The chemical problem at this site is to cover exposed hydrophobic side chains while satisfying the charged and polar groups between them. The target, a lipocalin-like domain-containing protein from Kocuria, offers a surface of strands and loops where leucines and a phenylalanine lie among arginines, serines and a glutamine.

Target sequence: MAISGTWVLHYSWGCTGNYGRTSFDFRAEGTFSGGGFSGSWRQLDGTLLLRFADGPAQYGGTVTGRVGTGAMSTFDGSLNGCWYLIEQGAAGSAEPSDRGADQPADVAGRRAEPGEAAPAELDAAGNRI

The starting design is a helical minibinder of 75 residues: DIFMDLFKIAAKYGIDAFKKAAKKYKKDKKFLKKAVKQAELWLEILDLMDPDDKQVKKEKKVYKSIKNVLKDLLQ

The two are predicted to dock like this:
Amino acid sequence: MAISGTWVLHYSWGCTGNYGRTSFDFRAEGTFSGGGFSGSWRQLDGTLLLRFADGPAQYGGTVTGRVGTGAMSTFDGSLNGCWYLIEQGAAGSAEPSDRGADQPADVAGRRAEPGEAAPAELDAAGNRI
Amino acid sequence: DIFMDLFKIAAKYGIDAFKKAAKKYKKDKKFLKKAVKQAELWLEILDLMDPDDKQVKKEKKVYKSIKNVLKDLLQ
């Protein structure tokens, strides 16, 4: 089933475990918008790809049910990060707060390349704030 | 994502470096077919963006080159 409706993106440039958050509405024509951002997406066999119109970031990963996980980078790999995506209302079960251990595991070993600028504050699209 | 990491080689080090890296998968036709499909997905994504944007043009050119290399390995 294609991704649709409102999802909350959690993103961590450098895979540091410090996540920013923003919400997107995914539309059937392959666009998304929310949080002051917009972009395009495609999905095939659980793989989700996103490209922001407002910045350099491209996201790639897997969506299973109401949860997605993956990595993002700039096109040339100058910045790298980790992300997960949760459908709005997915944590609406009786115990959403006790699911901290259920958030998608970071892809271990994903590090910024040597000489890459450490992201002090970057938004979901990879722009400096 | 192994495909994004592989494609990033072309963006960062050029198409010849990508070709060398992709040859490791020469005998894995299922992987190569999936890689072609993912390159096609990126091209579809970019087709929804501003066609006059310099970065969009650059990315399209690289993904088209990636797709051609992968298709040659499938022959």
């Amino acid at each position: 089933m294609a991704i649709s409706g409102t999802w909350v993106l959690h993103y961590s440039w450098g895979c540091t475990g410090n996540y920013g958050r923003t919400s997107f509405d995914f539309r059937a024509e392959g666009t998304f918008s929310g949080g002051g951002f917009s972009g395009s997406w495609r999905q095939l066999d659980g793989t989700l790809l996103l490209r922001f119109a407002d910045g350099p970031a491209q996201y790639g990963g897997t969506v299973t049910g109401r949860v997605g996980t993956g990595a993002m980078s700039t096109f040339d790999g100058s910045l790298n990060g980790c992300w997960y995506l949760i459908e709005q209302g997915a944590a609406g079960s009786a115990e959403p707060s006790d699911r901290g251990a259920d958030q998608p595991a970071d892809v271990a070993g994903r590090r910024a390349e040597p000489g890459e600028a450490a992201p002090a504050e970057l938004d979901a699209a990879g722009n400096r704030i | 994502d192994i495909f994004m990491d592989l494609f990033k080689i072309a963006a960062k080090y050029g198409i010849d470096a990508f070709k060398k890296a992709a040859k490791k998968y020469k005998k894995d036709k299922k992987f190569l077919k999936k890689a072609v499909k993912q390159a096609e997905l990126w091209l579809e994504i970019l087709d929804l963006m501003d066609p006059d944007d310099k970065q969009v043009k650059k990315e399209k050119k690289v993904y088209k080159s990636i797709k051609n290399v992968l298709k040659d390995l499938l022959q």

Every structure and binding effect described here is computed rather than measured. Each candidate is made from, and compared with, the baseline, meaning the best design so far.

## Candidate 1: V62F

V62F is predicted to weaken binding greatly. Val62, on binder helix 4, rests against target Phe75, and with phenylalanine in its place no reliable complex emerges. The larger ring probably crowds a space that valine fits.

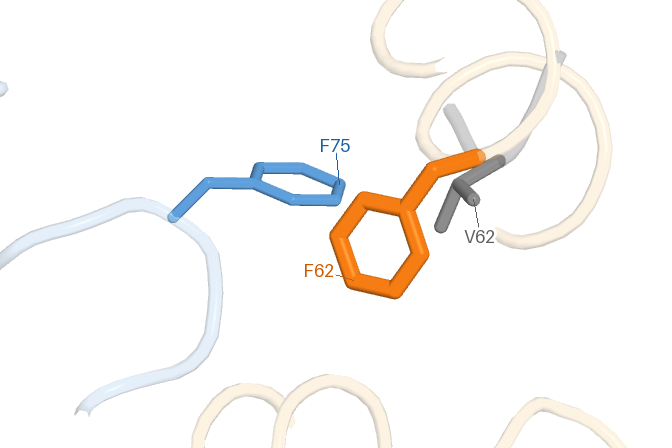
V62F laid onto the earlier pose near target Phe75, with the old side chain gray, the new one orange and target residues blue. The close-ups each come from a single predicted structure, whose polar contacts are dashed; a bond that most other predictions lack is treated as absent in the text.

## Candidate 2: D5H+Q55K

D5H+Q55K is predicted to be detrimental to binding. On helix 1, neither Asp5 nor its replacement holds a steady contact. On helix 4, Gln55 grazes target Arg51 and Phe75, whereas lysine has no lasting partner. A positive charge near the arginine may be unwelcome, but the two changes cannot be separated.

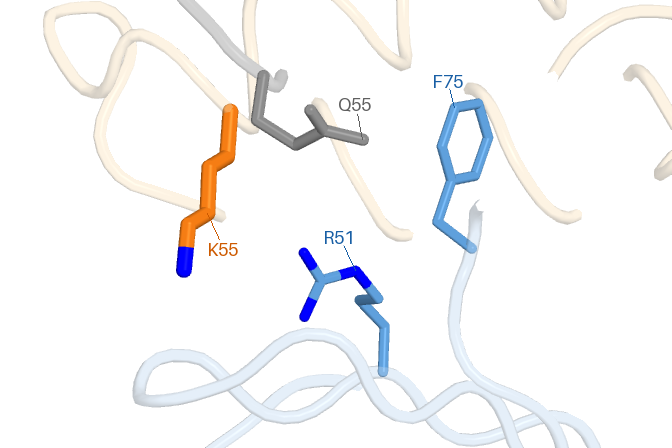
Q55K with target Arg51 and Phe75.

## Candidate 3: E44D

Variant E44D has much lower predicted affinity than the baseline. Glu44, on helix 3, lies against target Arg42 and forms a salt bridge with it, while the variant finds no convincing placement. Aspartate keeps the charge but is one methylene shorter, which may matter in this version of the binder.

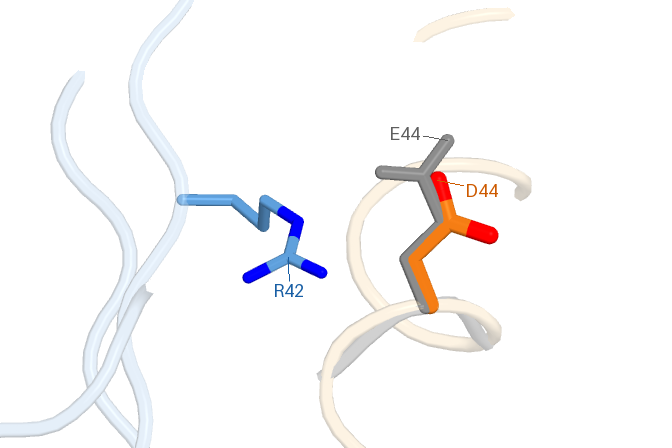
E44D laid onto the earlier pose beside target Arg42.

## Candidate 4: E59K

With E59K, computed affinity is sharply diminished. Glu59, on helix 4, forms a salt bridge with target Arg51 and touches target Phe75. Lysine yields no dependable complex, plausibly because it turns an attraction into a repulsion.

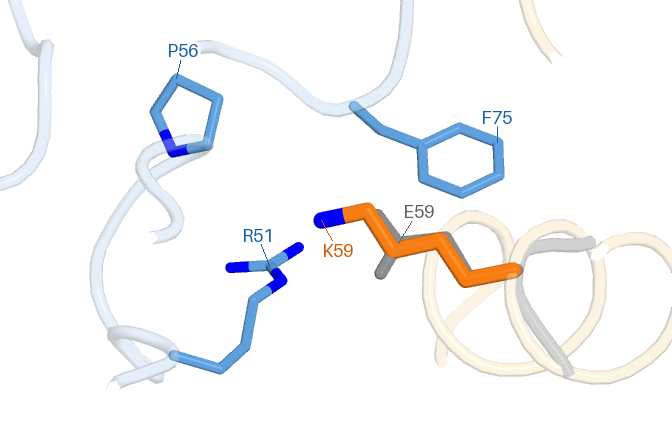
E59K laid onto the earlier pose with target Arg51, Pro56 and Phe75.

## Candidate 5: M49S

In the model, M49S seems to favor complex formation. Met49, in a binder loop, leans on target Arg51, which serine only brushes. Elsewhere, binder Met4 now meets target Met72, binder Leu46 meets target Arg51, and binder Glu59 hydrogen-bonds to target Gln58. Removing bulk may let the neighboring helices settle closer. M49S is carried forward.

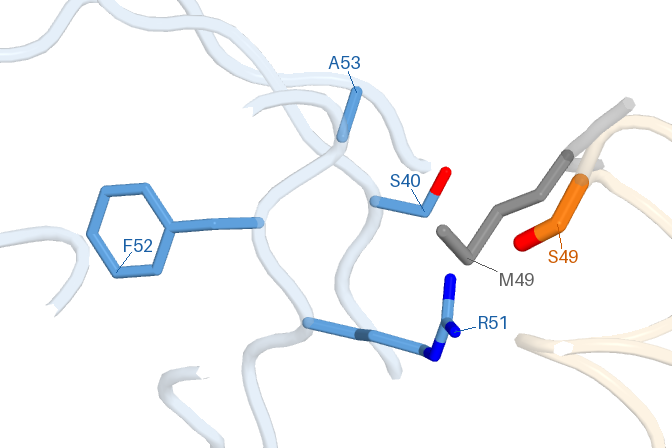
M49S with target Ser40, Arg51, Phe52 and Ala53.

## Candidate 6: E59Y+Y63W

Predicted binding after E59Y+Y63W is far worse than that of the baseline. Glu59 and Tyr63, both on helix 4, each hydrogen-bond to target Gln58 and touch target Phe75. The variant has no credible bound arrangement. Added bulk or loss of the charge that pairs with target Arg51 could be responsible.

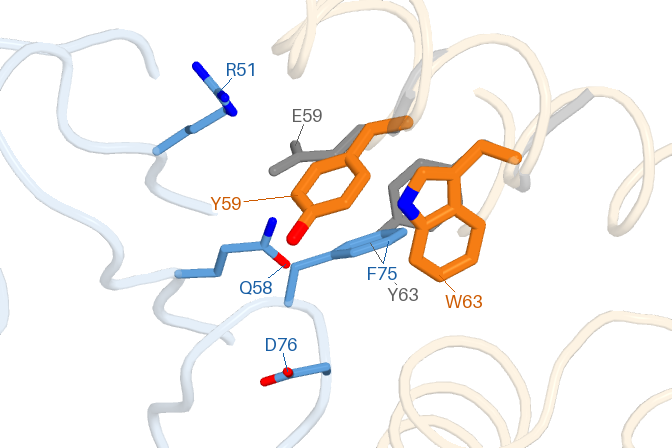
E59Y+Y63W laid onto the earlier pose with target Arg51, Gln58, Phe75 and Asp76.

## Candidate 7: L48Q

L48Q strengthens modelled binding. Leu48, on helix 3, sits against target Ser40, whereas glutamine hydrogen-bonds to target Arg42 and the backbone of target Glu29. Its long side chain and amide tip appear to suit this polar patch. Binder Ala11 also gains contact with target Asp76, while binder Met4 loses target Met72. L48Q joins the baseline.

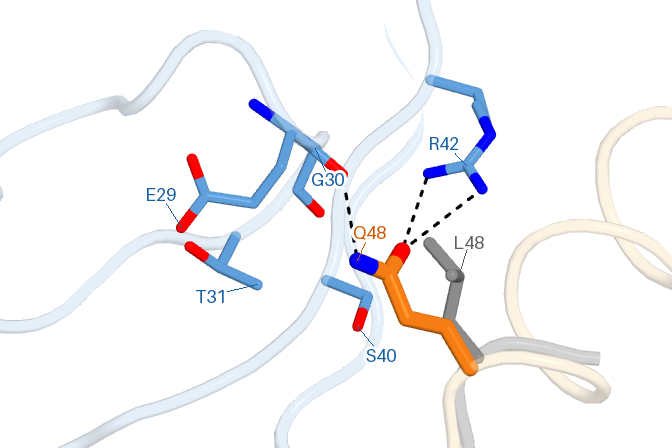
L48Q with target Glu29, Gly30, Thr31, Ser40 and Arg42.

## Candidate 8: D1M

D1M is expected to be roughly neutral for binding. Asp1, at the binder's N-terminus, only skims target Gly60, and methionine finds no steady partner. The contact between binder Ala11 and target Asp76 disappears at little apparent cost. The baseline stays as it is.

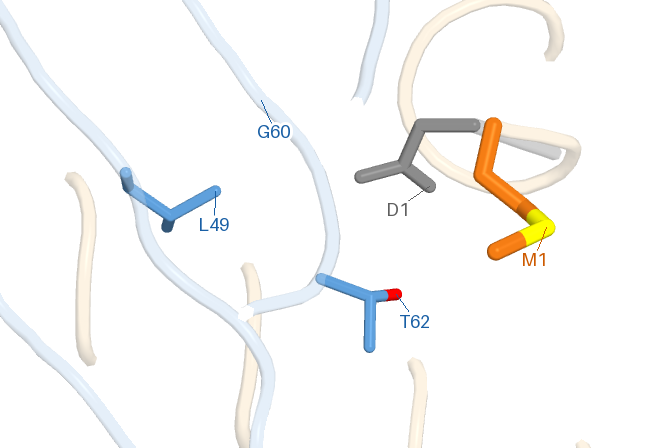
D1M with target Leu49, Gly60 and Thr62.

## Candidate 9: K37H+Y63D

Variant K37H+Y63D has far lower computed affinity. In the baseline, Lys37 on helix 3 touches target Leu44, and binder Tyr63 engages target Gln58 and Phe75. The variant cannot be placed reliably. Trading an aromatic ring for a short carboxylate beside phenylalanine looks costly, though K37H may contribute.

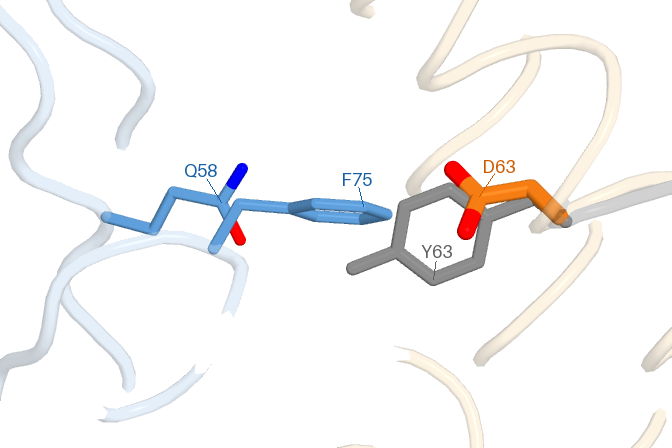
Y63D laid onto the earlier pose with target Gln58 and Phe75.

## Candidate 10: Q48N

With Q48N, predicted affinity is diminished. Binder Gln48 bonds to target Arg42 and the Glu29 backbone, but asparagine merely grazes target Ser40 and Arg42. Binder Ala11 also loses target Asp76. Since the amide is conserved, shorter reach is the likely cause.

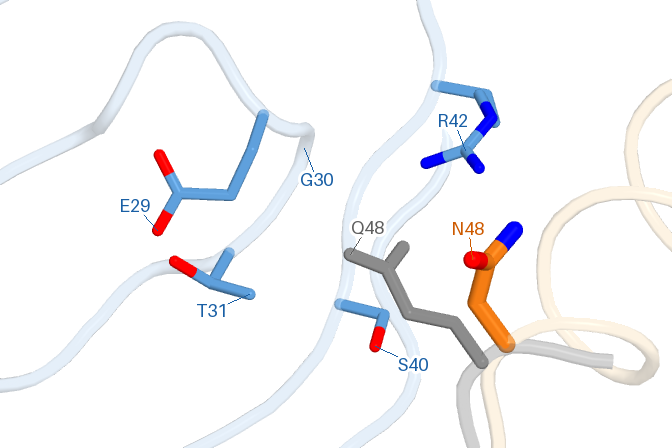
Q48N with target Glu29, Gly30, Thr31, Ser40 and Arg42.

## Candidate 11: L41K

In the model, L41K seems to disfavor complex formation strongly. Leu41, on helix 3, nestles among target Arg42, Leu44 and Leu49, and lysine leaves no well-defined complex. Burying a positive charge beside two leucines and an arginine is probably expensive.

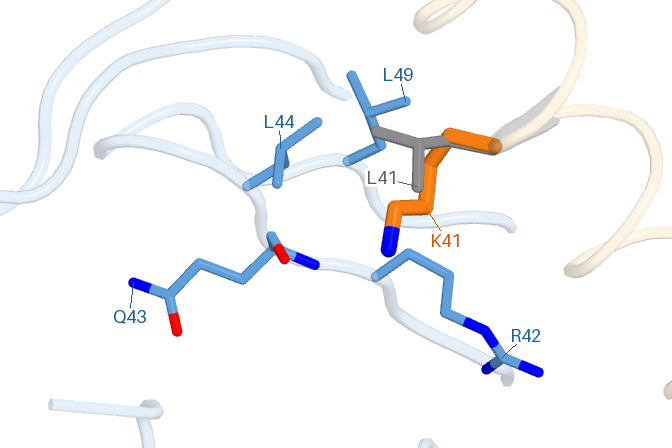
L41K laid onto the earlier pose with target Arg42, Gln43, Leu44 and Leu49.

## Candidate 12: W42V+L46K

Computed binding after W42V+L46K is much worse than that of the baseline. On helix 3, Trp42 covers target Leu49, Leu50 and Gln58, and binder Leu46 touches target Arg51. No trustworthy placement remains. The pair removes a broad ring and puts a positive charge near an arginine, and either could do harm.

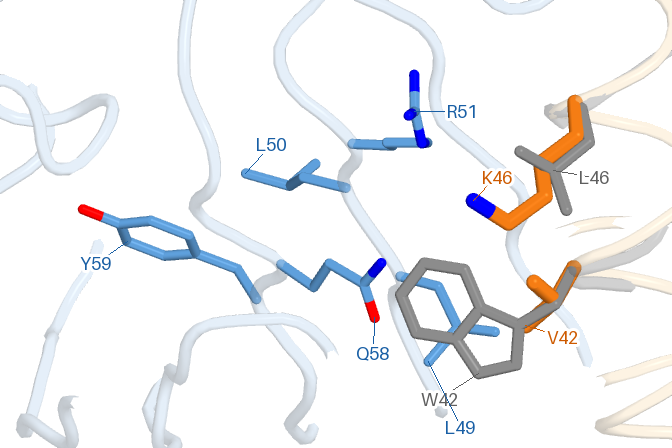
W42V+L46K laid onto the earlier pose with target Leu49, Leu50, Arg51, Gln58 and Tyr59.

## Candidate 13: L41I

L41I greatly weakens predicted binding. Like leucine, isoleucine touches target Arg42, Leu44 and Leu49. Binder Glu44 loses its packing against target Arg42 and binder Ala11 loses target Asp76, while binder Met4 regains target Met72. These shifts hardly explain so large a drop, although branching nearer the backbone may fit poorly or strain the helix.

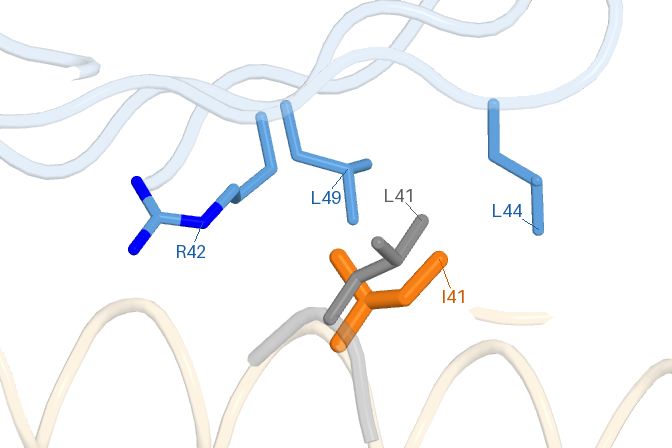
L41I with target Arg42, Leu44 and Leu49.

## Candidate 14: Q48M

Q48M is predicted to be about neutral for binding. Methionine gives up glutamine's hydrogen bonds and instead lies against target Gly30 and Ser40. Given the poorer results with leucine and asparagine, binder position 48 seems to reward a long, flexible side chain, whether polar or not. The baseline keeps Gln48.

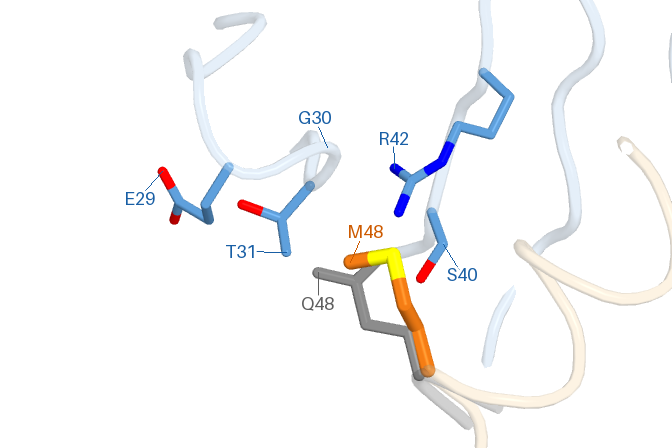
Q48M with target Glu29, Gly30, Thr31, Ser40 and Arg42.

## Candidate 15: D1M+K8N

Variant D1M+K8N has higher predicted affinity than the baseline. Lys8, on helix 1, touches target Gly77 and hydrogen-bonds to target Asn80. Asparagine instead bonds to the backbone of target Phe75 and rests on target Asp76 and Gly77, while binder Met4 gains target Met72 and Ser73.

Binder Met1 still has no steady contact, and D1M alone is neutral on this same baseline. K8N therefore probably supplies the gain, perhaps by drawing helix 1 toward the target loop. Both changes are carried forward.

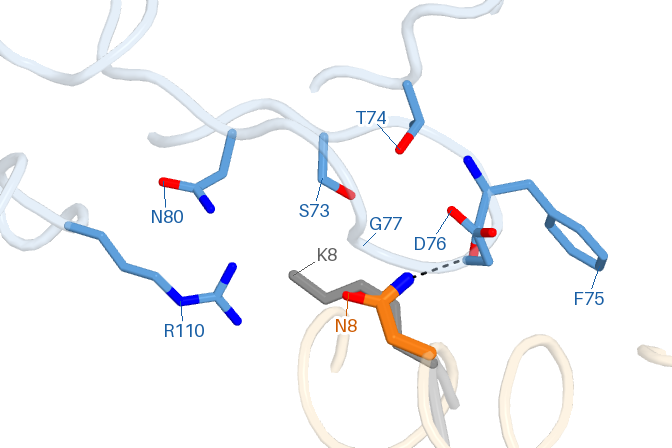
K8N with target residues including Ser73, Phe75, Asp76, Gly77 and Asn80.

## Candidate 16: E44D

With E44D on the current baseline, computed affinity is roughly retained. The salt bridge to target Arg42 gives way to a backbone hydrogen bond, packing against that arginine persists, and binder Gln48 gains a hydrogen bond to target Ser40. Gln48 is absent from candidate 3, so its help may partly explain why the same change fares differently here. The baseline keeps Glu44.

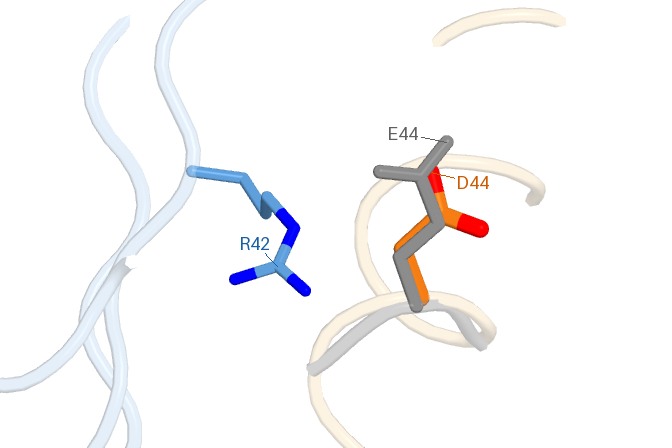
E44D beside target Arg42.

## Candidate 17: E59Y

In the model, E59Y seems to disfavor complex formation severely. Tyrosine still touches target Phe75 but loses the salt bridge to target Arg51 and the hydrogen bond to target Gln58. New hydrogen bonds, from binder Asn8 to target Ser73 and from binder Ser49 to target Arg51, do not compensate. Together with E59K, this suggests that the carboxylate matters here.

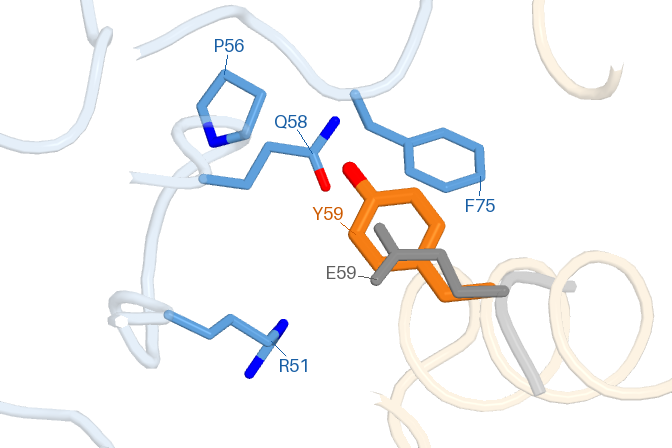
E59Y with target Arg51, Pro56, Gln58 and Phe75.

## Candidate 18: W42L

Predicted binding after W42L is worse than that of the baseline. Leucine keeps the contact with target Leu49 but loses target Leu50 and Gln58, and a new contact between binder Lys58 and target Phe75 does not make up the difference. Tryptophan's breadth apparently counts as well as its hydrophobicity.

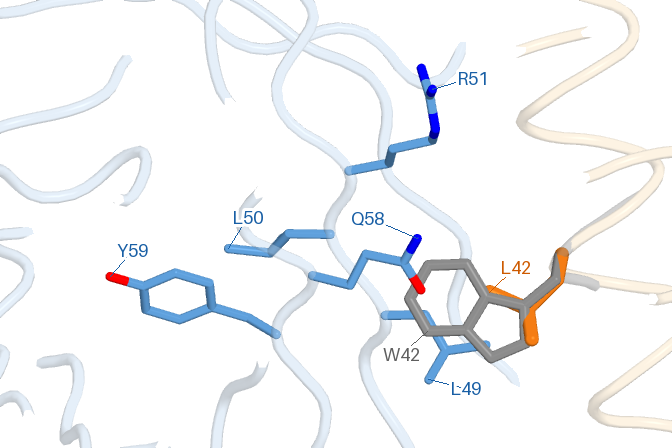
W42L with target Leu49, Leu50, Arg51, Gln58 and Tyr59.

## What this target wants

The best design is candidate 15, which carries D1M+K8N+L48Q+M49S and is predicted to bind far better than the starting design, with a confidently modelled interface.

Final sequence: MIFMDLFNIAAKYGIDAFKKAAKKYKKDKKFLKKAVKQAELWLEILDQSDPDDKQVKKEKKVYKSIKNVLKDLLQ

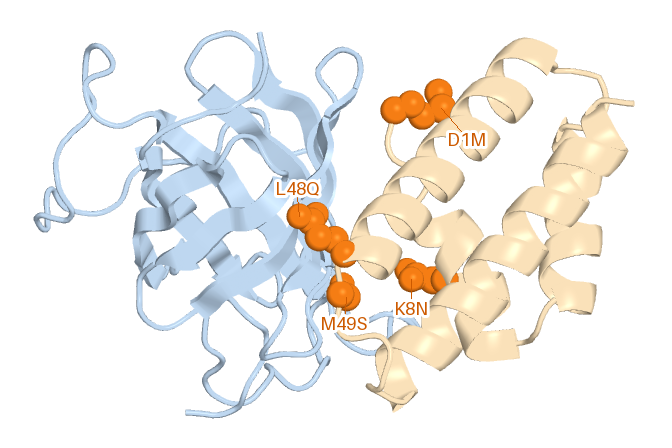
The final complex, with the target pale blue, the binder pale orange and side chains that differ from the start as orange spheres.

The predictions favor a hydrophobic core on binder helix 3, with Leu41 and the broad Trp42 over target Leu49. Binder Ile45 shares this patch but is never varied. On helix 4 they favor Glu59 opposite target Arg51 and a compact Val62 against target Phe75. Binder Tyr63 also lies there, though it is only changed alongside other residues.

Around this core, they favor a long glutamine or methionine at binder position 48, a small serine at 49, and probably asparagine at 8 to bond with the target's loop backbone. Glutamate is the safer acid at 44, since tolerance of aspartate depends on the surrounding sequence. They argue against lysine or isoleucine at 41, a smaller side chain at 42, asparagine at 48, loss of the negative charge at 59 and a bulky ring at 62.